The starting design is a 73-residue helical minibinder that rests its first and third helices against a PadR-family DNA-binding transcriptional regulator from Ferrithrix thermotolerans.

Target sequence: MVGEYGTGRGGHRGGGRGVVRYVEASVLLLLAERPAHGYELNERLREVFPVPEQLPDVSTIYRALAYLEAQGAVHSTWTAGDGAGRKVHELTEVGRDLLSFWAARFQEEQTGLVRFLEHFERLMPPS

Starting binder sequence: HSPEELSHIDQAMELLVEVKHKHGGRASPEEFSKALDEFFKENGVPASTIAEIREHQKKYAEQLEEEAAEAAQ

None of these binders has been made or assayed; all structures and binding effects are predictions.

On binder helix 1, Leu6 and Ile9 lie against target Tyr39, while Met13, Glu14 and Val17 gather around target Tyr62. Binder Asp10 hydrogen-bonds to that tyrosine and to the backbone of target Gly38 and Tyr39, and forms a salt bridge with target Arg86. On helix 3, binder His56 and Lys59 meet target Asp57, and binder Tyr60, Gln63 and Glu67 converge on target Arg63. This design is the first baseline, and each candidate is compared with the baseline it is built on.

With K59R, the binder is predicted to bind about as before. The original lysine on helix 3 rests against target Asp57, and arginine does the same. Both are long and positively charged, so they probably offer this acidic loop residue much the same partner. The baseline keeps lysine.

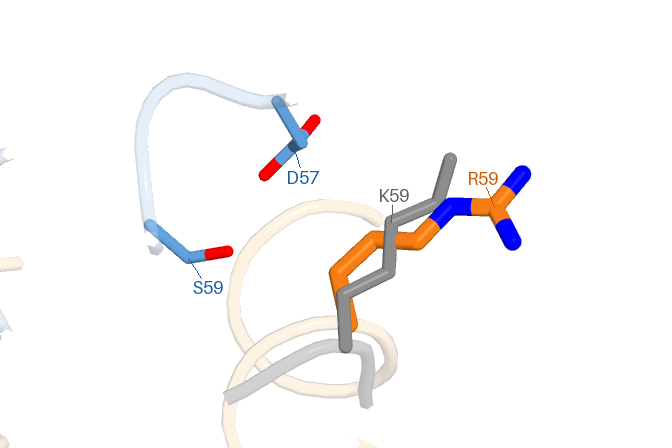
K59R beside target Asp57 and Ser59, with the old side chain in gray, the new one in orange and target residues in blue. In every panel, a dashed line is a polar contact in that particular model; the text follows the consensus of the predictions, so the two can differ.

For M13F, the computed effect on binding is strongly negative. Binder Met13 lies against target Ser59 and Tyr62, and phenylalanine also reaches target Val58, but the binder shifts. Although contacts form elsewhere, hydrogen bonds from binder Asp10, Glu14 and Gln63 are lost. A rigid ring may be unable to fit where flexible methionine does, and the substitution is dropped.

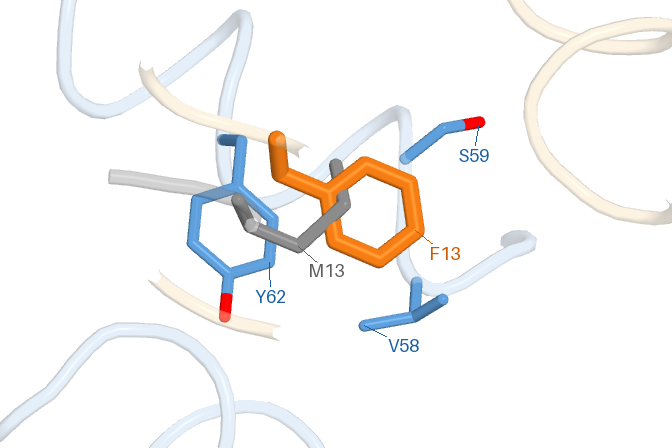
M13F with target Val58, Ser59 and Tyr62.

The prediction for S7A/K22A is improved binding relative to the baseline. On helix 1, alanine at position 7 touches target Arg86 just as serine does, and position 22 has no lasting target contact in either form. The contacts do not explain the gain. Alanine's preference for helices or the removal of a positive charge could contribute, but neither substitution can be credited alone. Both enter the baseline.

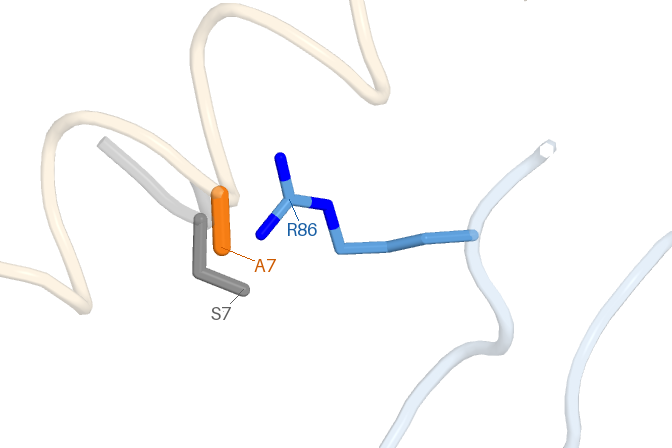
S7A next to target Arg86.

Grafting K20D onto this baseline improves its modelled grip on the target. The helix 1 lysine makes no persistent contact, whereas aspartate just grazes target Arg63, and binder His56 gains packing against target Asp57. With so little direct contact, the likely benefit is electrostatic: a negative charge replaces a positive one near an arginine. K20D is carried forward.

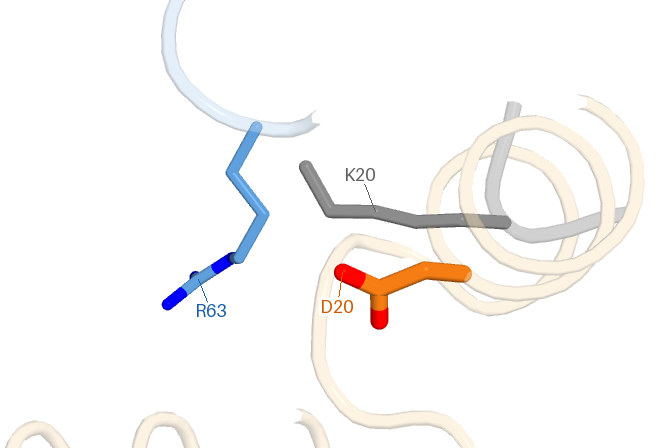
K20D and target Arg63.

In models of the complex, the A7E/D10T candidate binds far less favorably than the baseline. Binder Glu7 trades packing on target Arg86 for a hydrogen bond to the backbone of target Ala84. Neutral, branched threonine at position 10 only brushes target Tyr39, Tyr62 and Arg86, giving up the aspartate's hydrogen bonds and salt bridge. That loss is a plausible cause, though Glu7 may share responsibility. Neither substitution is kept.

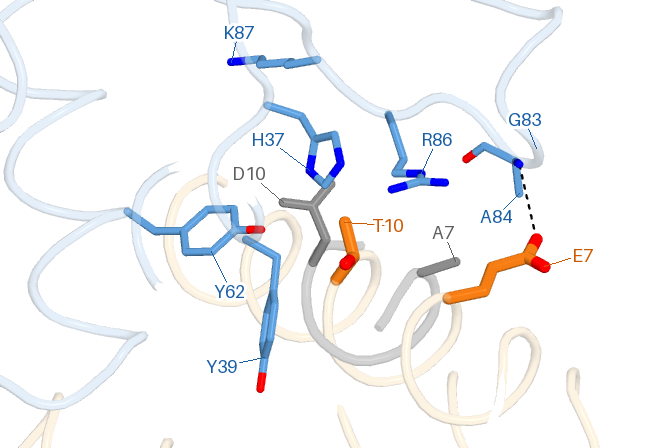
A7E/D10T among target residues including Tyr39, Tyr62, Ala84 and Arg86.

The L6V/Y60K candidate is expected to bind about as strongly as the baseline. The smaller valine still reaches target Tyr39, and lysine on helix 3 lies along target Ser59 and Arg63 as tyrosine does. Binder Gln63 loses its hydrogen bonds, while new packing, including binder Leu64 against target Arg63, may compensate. The baseline stands.

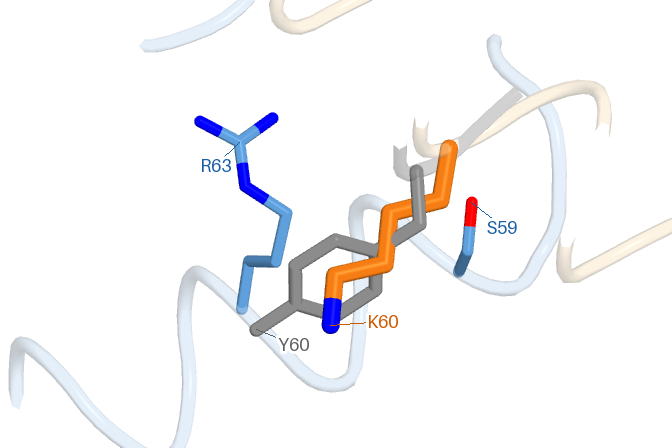
Y60K with target Ser59 and Arg63.

Given M13F, this time alongside S7A/K22A and K20D, the binder is predicted to engage the target much less readily. Methionine here already touches target Val58, Ser59 and Tyr62, so the ring adds no partner. The binder again moves, and its Gln63 loses contacts with target Ser59 and Arg63. The same result in both backgrounds suggests a mismatch of shape, and methionine stays.

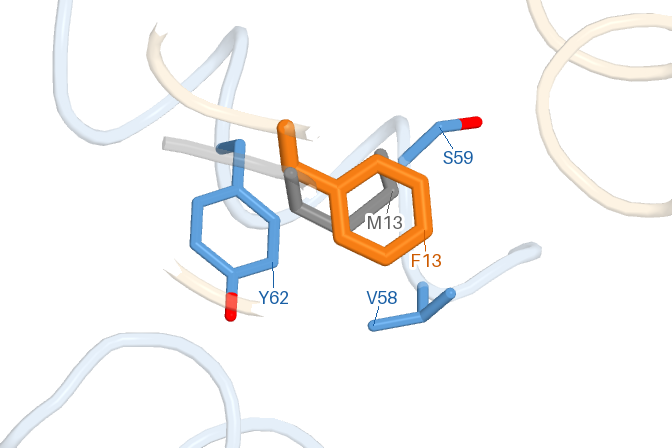
M13F shown against target Val58, Ser59 and Tyr62.

Computed against the baseline, H21Q/Q63E is essentially flat for binding. Either side chain at binder position 21 only skims target Ala66. On helix 3, glutamate preserves the glutamine's hydrogen bonds to target Ser59 and Thr60 and exchanges the one to target Arg63 for a salt bridge. Binder Glu70 meanwhile loses its salt bridge to target Arg17, possibly offsetting any gain. The pair is not adopted.

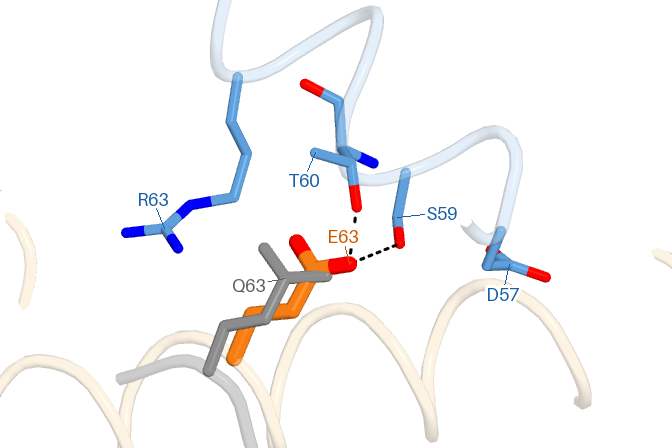
Q63E with target Asp57, Ser59, Thr60 and Arg63.

For E52I/H56K, the prediction is greatly weakened binding. Both sites lie on helix 3, where isoleucine gives up Glu52's faint contact with target Tyr39. Lysine at position 56 still touches target Val58 but loses the histidine's hydrogen bond and packing with target Asp57, despite carrying a complementary charge. Histidine's geometry may matter more than charge here, although the loss of binder Glu52 could also count. The candidate is set aside.

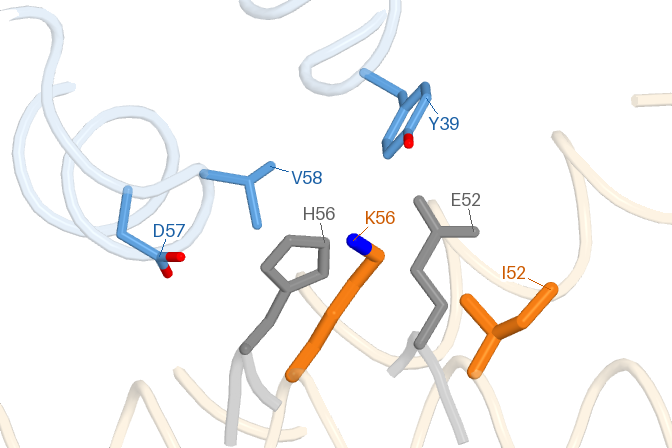
E52I/H56K with target Tyr39, Asp57 and Val58.

Adding H21K to the baseline leaves its modelled grip about the same. The helix 1 histidine is only marginally in contact with target Ala66, and lysine places a positive charge near target Lys87. Any repulsion seems small, perhaps because flexible side chains at the edge of an interface can turn toward solvent. Histidine is retained.

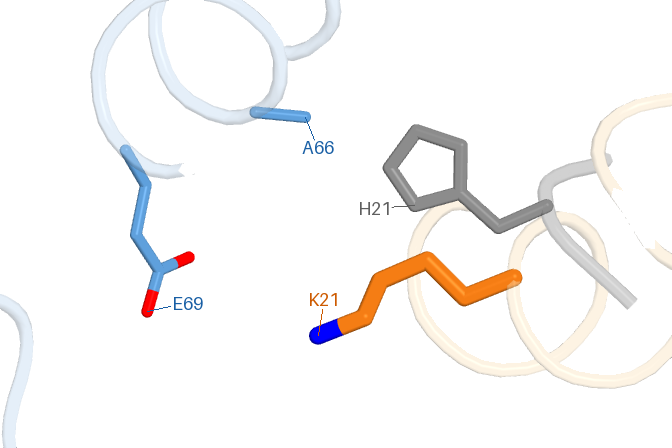
H21K near target Ala66 and Glu69.

In the modelled complex, M13A/Y60S binds much less favorably than the baseline. Binder Ala13 still touches target Tyr62 but no longer reaches Val58 or Ser59. Binder Ser60 replaces the tyrosine's packing on target Ser59 and Arg63 with hydrogen bonds to target Asp57 and Ser59. The binder repositions, and its His56 leaves target Asp57. The new polar contacts apparently cannot make up for bulk removed from both helices, and the pair is discarded.

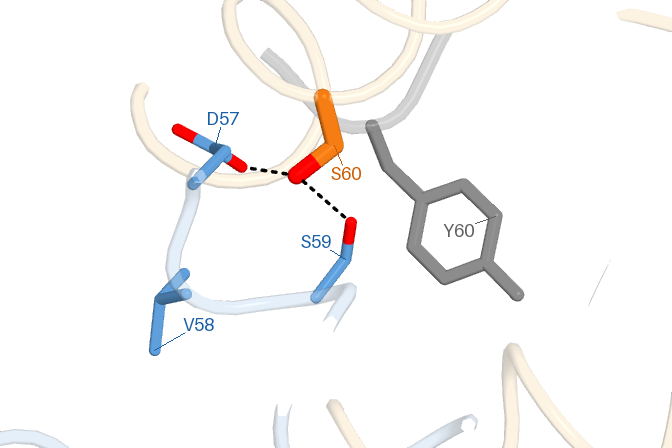
Y60S with target Asp57, Val58 and Ser59, the old binder overlaid on the new pose.

With Y60M/Q63D, the binder is expected to hold about as strongly as the baseline. Methionine takes over the tyrosine's packing on target Ser59 and Arg63, suggesting that a ring is unnecessary there. The short aspartate scarcely reaches target Thr60 and Arg63 and loses the glutamine's hydrogen bonds, while binder Leu64 gains contact with target Arg63. Those bonds appear dispensable in this setting. The baseline is unchanged.

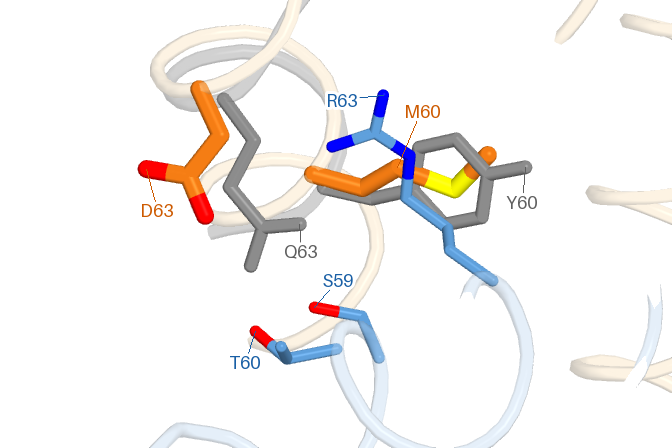
Y60M/Q63D with target Ser59, Thr60 and Arg63.

Carrying Q63E alone, the binder is predicted to bind much as before. Glutamate again hydrogen-bonds to target Ser59 and Thr60 and pairs with target Arg63, this time without the loss at binder Glu70. The salt bridge thus seems worth little more than the glutamine's hydrogen bond, perhaps because charged groups pay more to shed water. Glutamine remains.

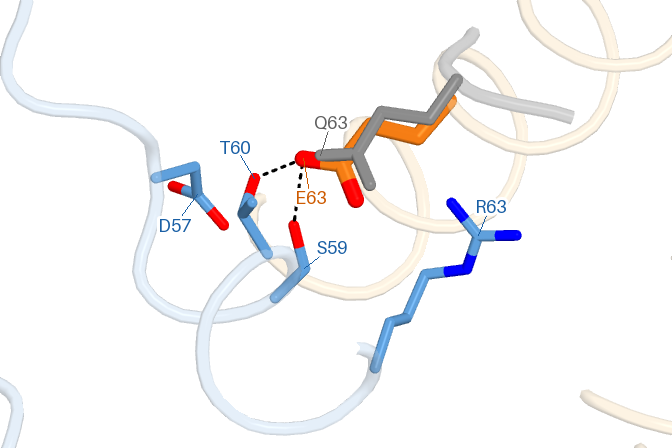
Q63E beside target Asp57, Ser59, Thr60 and Arg63.

The computed outcome of I9Y/E18N is roughly neutral for binding. On helix 1, tyrosine keeps the isoleucine's contact with target Tyr39 and extends to target Tyr62, while asparagine gives up the glutamate's salt bridge to target Lys87. Binder Asp10 also loses some packing and its bond to target Gly38. Gains and losses may cancel, and neither substitution is taken up.

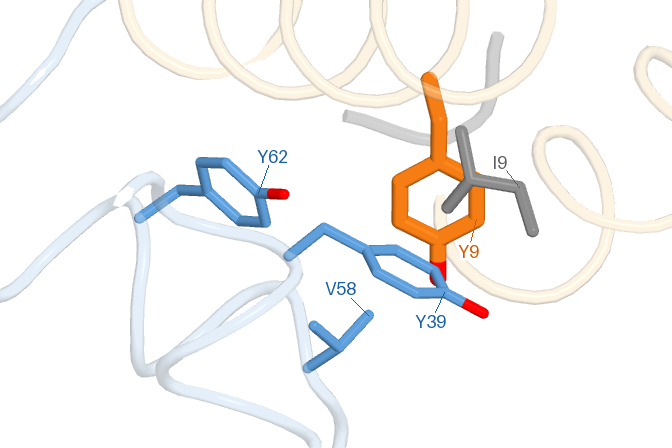
I9Y with target Tyr39, Val58 and Tyr62.

For A7S/I9L, predicted binding is about level with the baseline. Leucine rests on target Tyr39 like isoleucine, and the restored serine hydrogen-bonds to the backbone of target Ala84 and Gly85 while still touching Arg86. Binder Asp10 gains a bond to the backbone of target Lys87 but loses its salt bridge and its bonds to target Gly38 and Tyr39. The polar contacts seem to rearrange without net benefit, so the baseline holds.

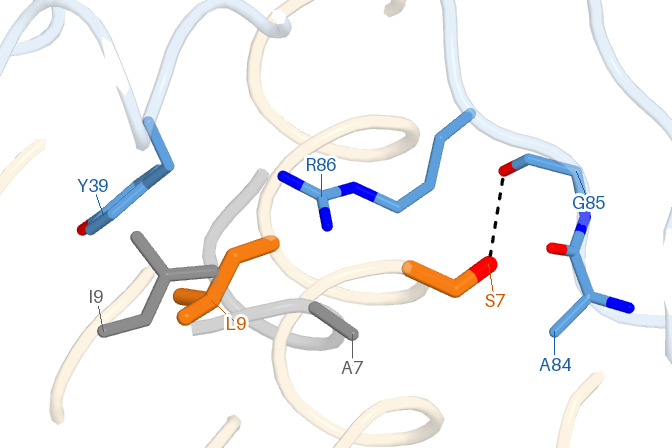
A7S/I9L with target Tyr39, Ala84, Gly85 and Arg86.

Modelled with the target, E14W/Q63N binds about as favorably as the baseline. Binder Trp14 loses the glutamate's hydrogen bond to target His89 but spreads across target Tyr62, Leu65, Ala66, Trp78, Lys87 and His89. Binder Asn63 hydrogen-bonds to target Asp57, Ser59 and Thr60 and lets go of target Arg63. The binder shifts, and its Asp10 again loses its salt bridge and original backbone bonds, which may offset the broader packing. The pair is not carried forward.

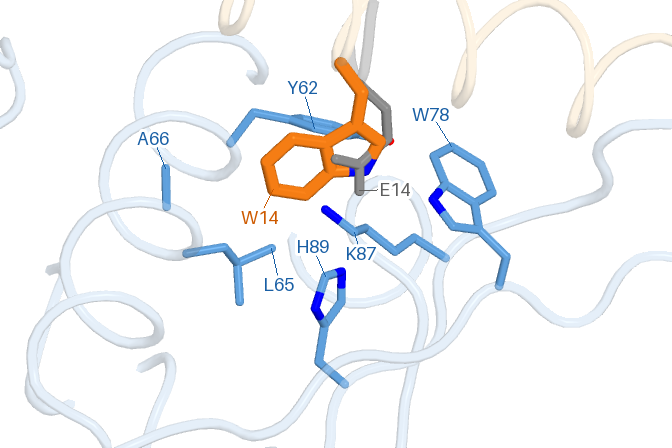
E14W among target Tyr62, Leu65, Ala66, Trp78, Lys87 and His89.

The best design overall is therefore S7A/K20D/K22A, which is predicted to bind far better than the starting design and has a confidently modelled interface.

Final binder sequence: HSPEELAHIDQAMELLVEVDHAHGGRASPEEFSKALDEFFKENGVPASTIAEIREHQKKYAEQLEEEAAEAAQ

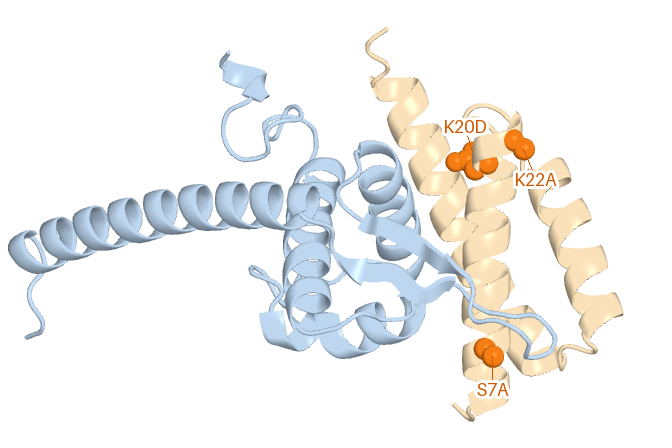
The final complex, with the target in pale blue, the binder in pale orange and side chains that differ from the start as orange spheres.

For this target, the predictions favor an interface built on binder Asp10, Met13 and His56. That means a short acid between the target's Gly38–Tyr39 backbone and Arg86, a flexible hydrophobic chain against target Val58, Ser59 and Tyr62, and a hydrogen-bonding ring at target Asp57. The evidence for Asp10 and His56 comes from paired substitutions, and Asp10 can change partners without a net penalty. The gains arise around this core, from an acid at binder position 20 near target Arg63 and from alanines introduced together at positions 7 and 22.

Other binder positions appear more permissive: 6 and 9 accept other hydrophobic side chains against target Tyr39, 60 accepts long side chains that preserve its packing, and 63 accepts amides or acids. The predictions argue against phenylalanine at position 13, against shrinking positions 13 and 60 together, and against the A7E/D10T and E52I/H56K pairs. They favor preserving the fit of the core and adjusting its surroundings, since an added salt bridge or a larger ring does not by itself ensure stronger computed binding.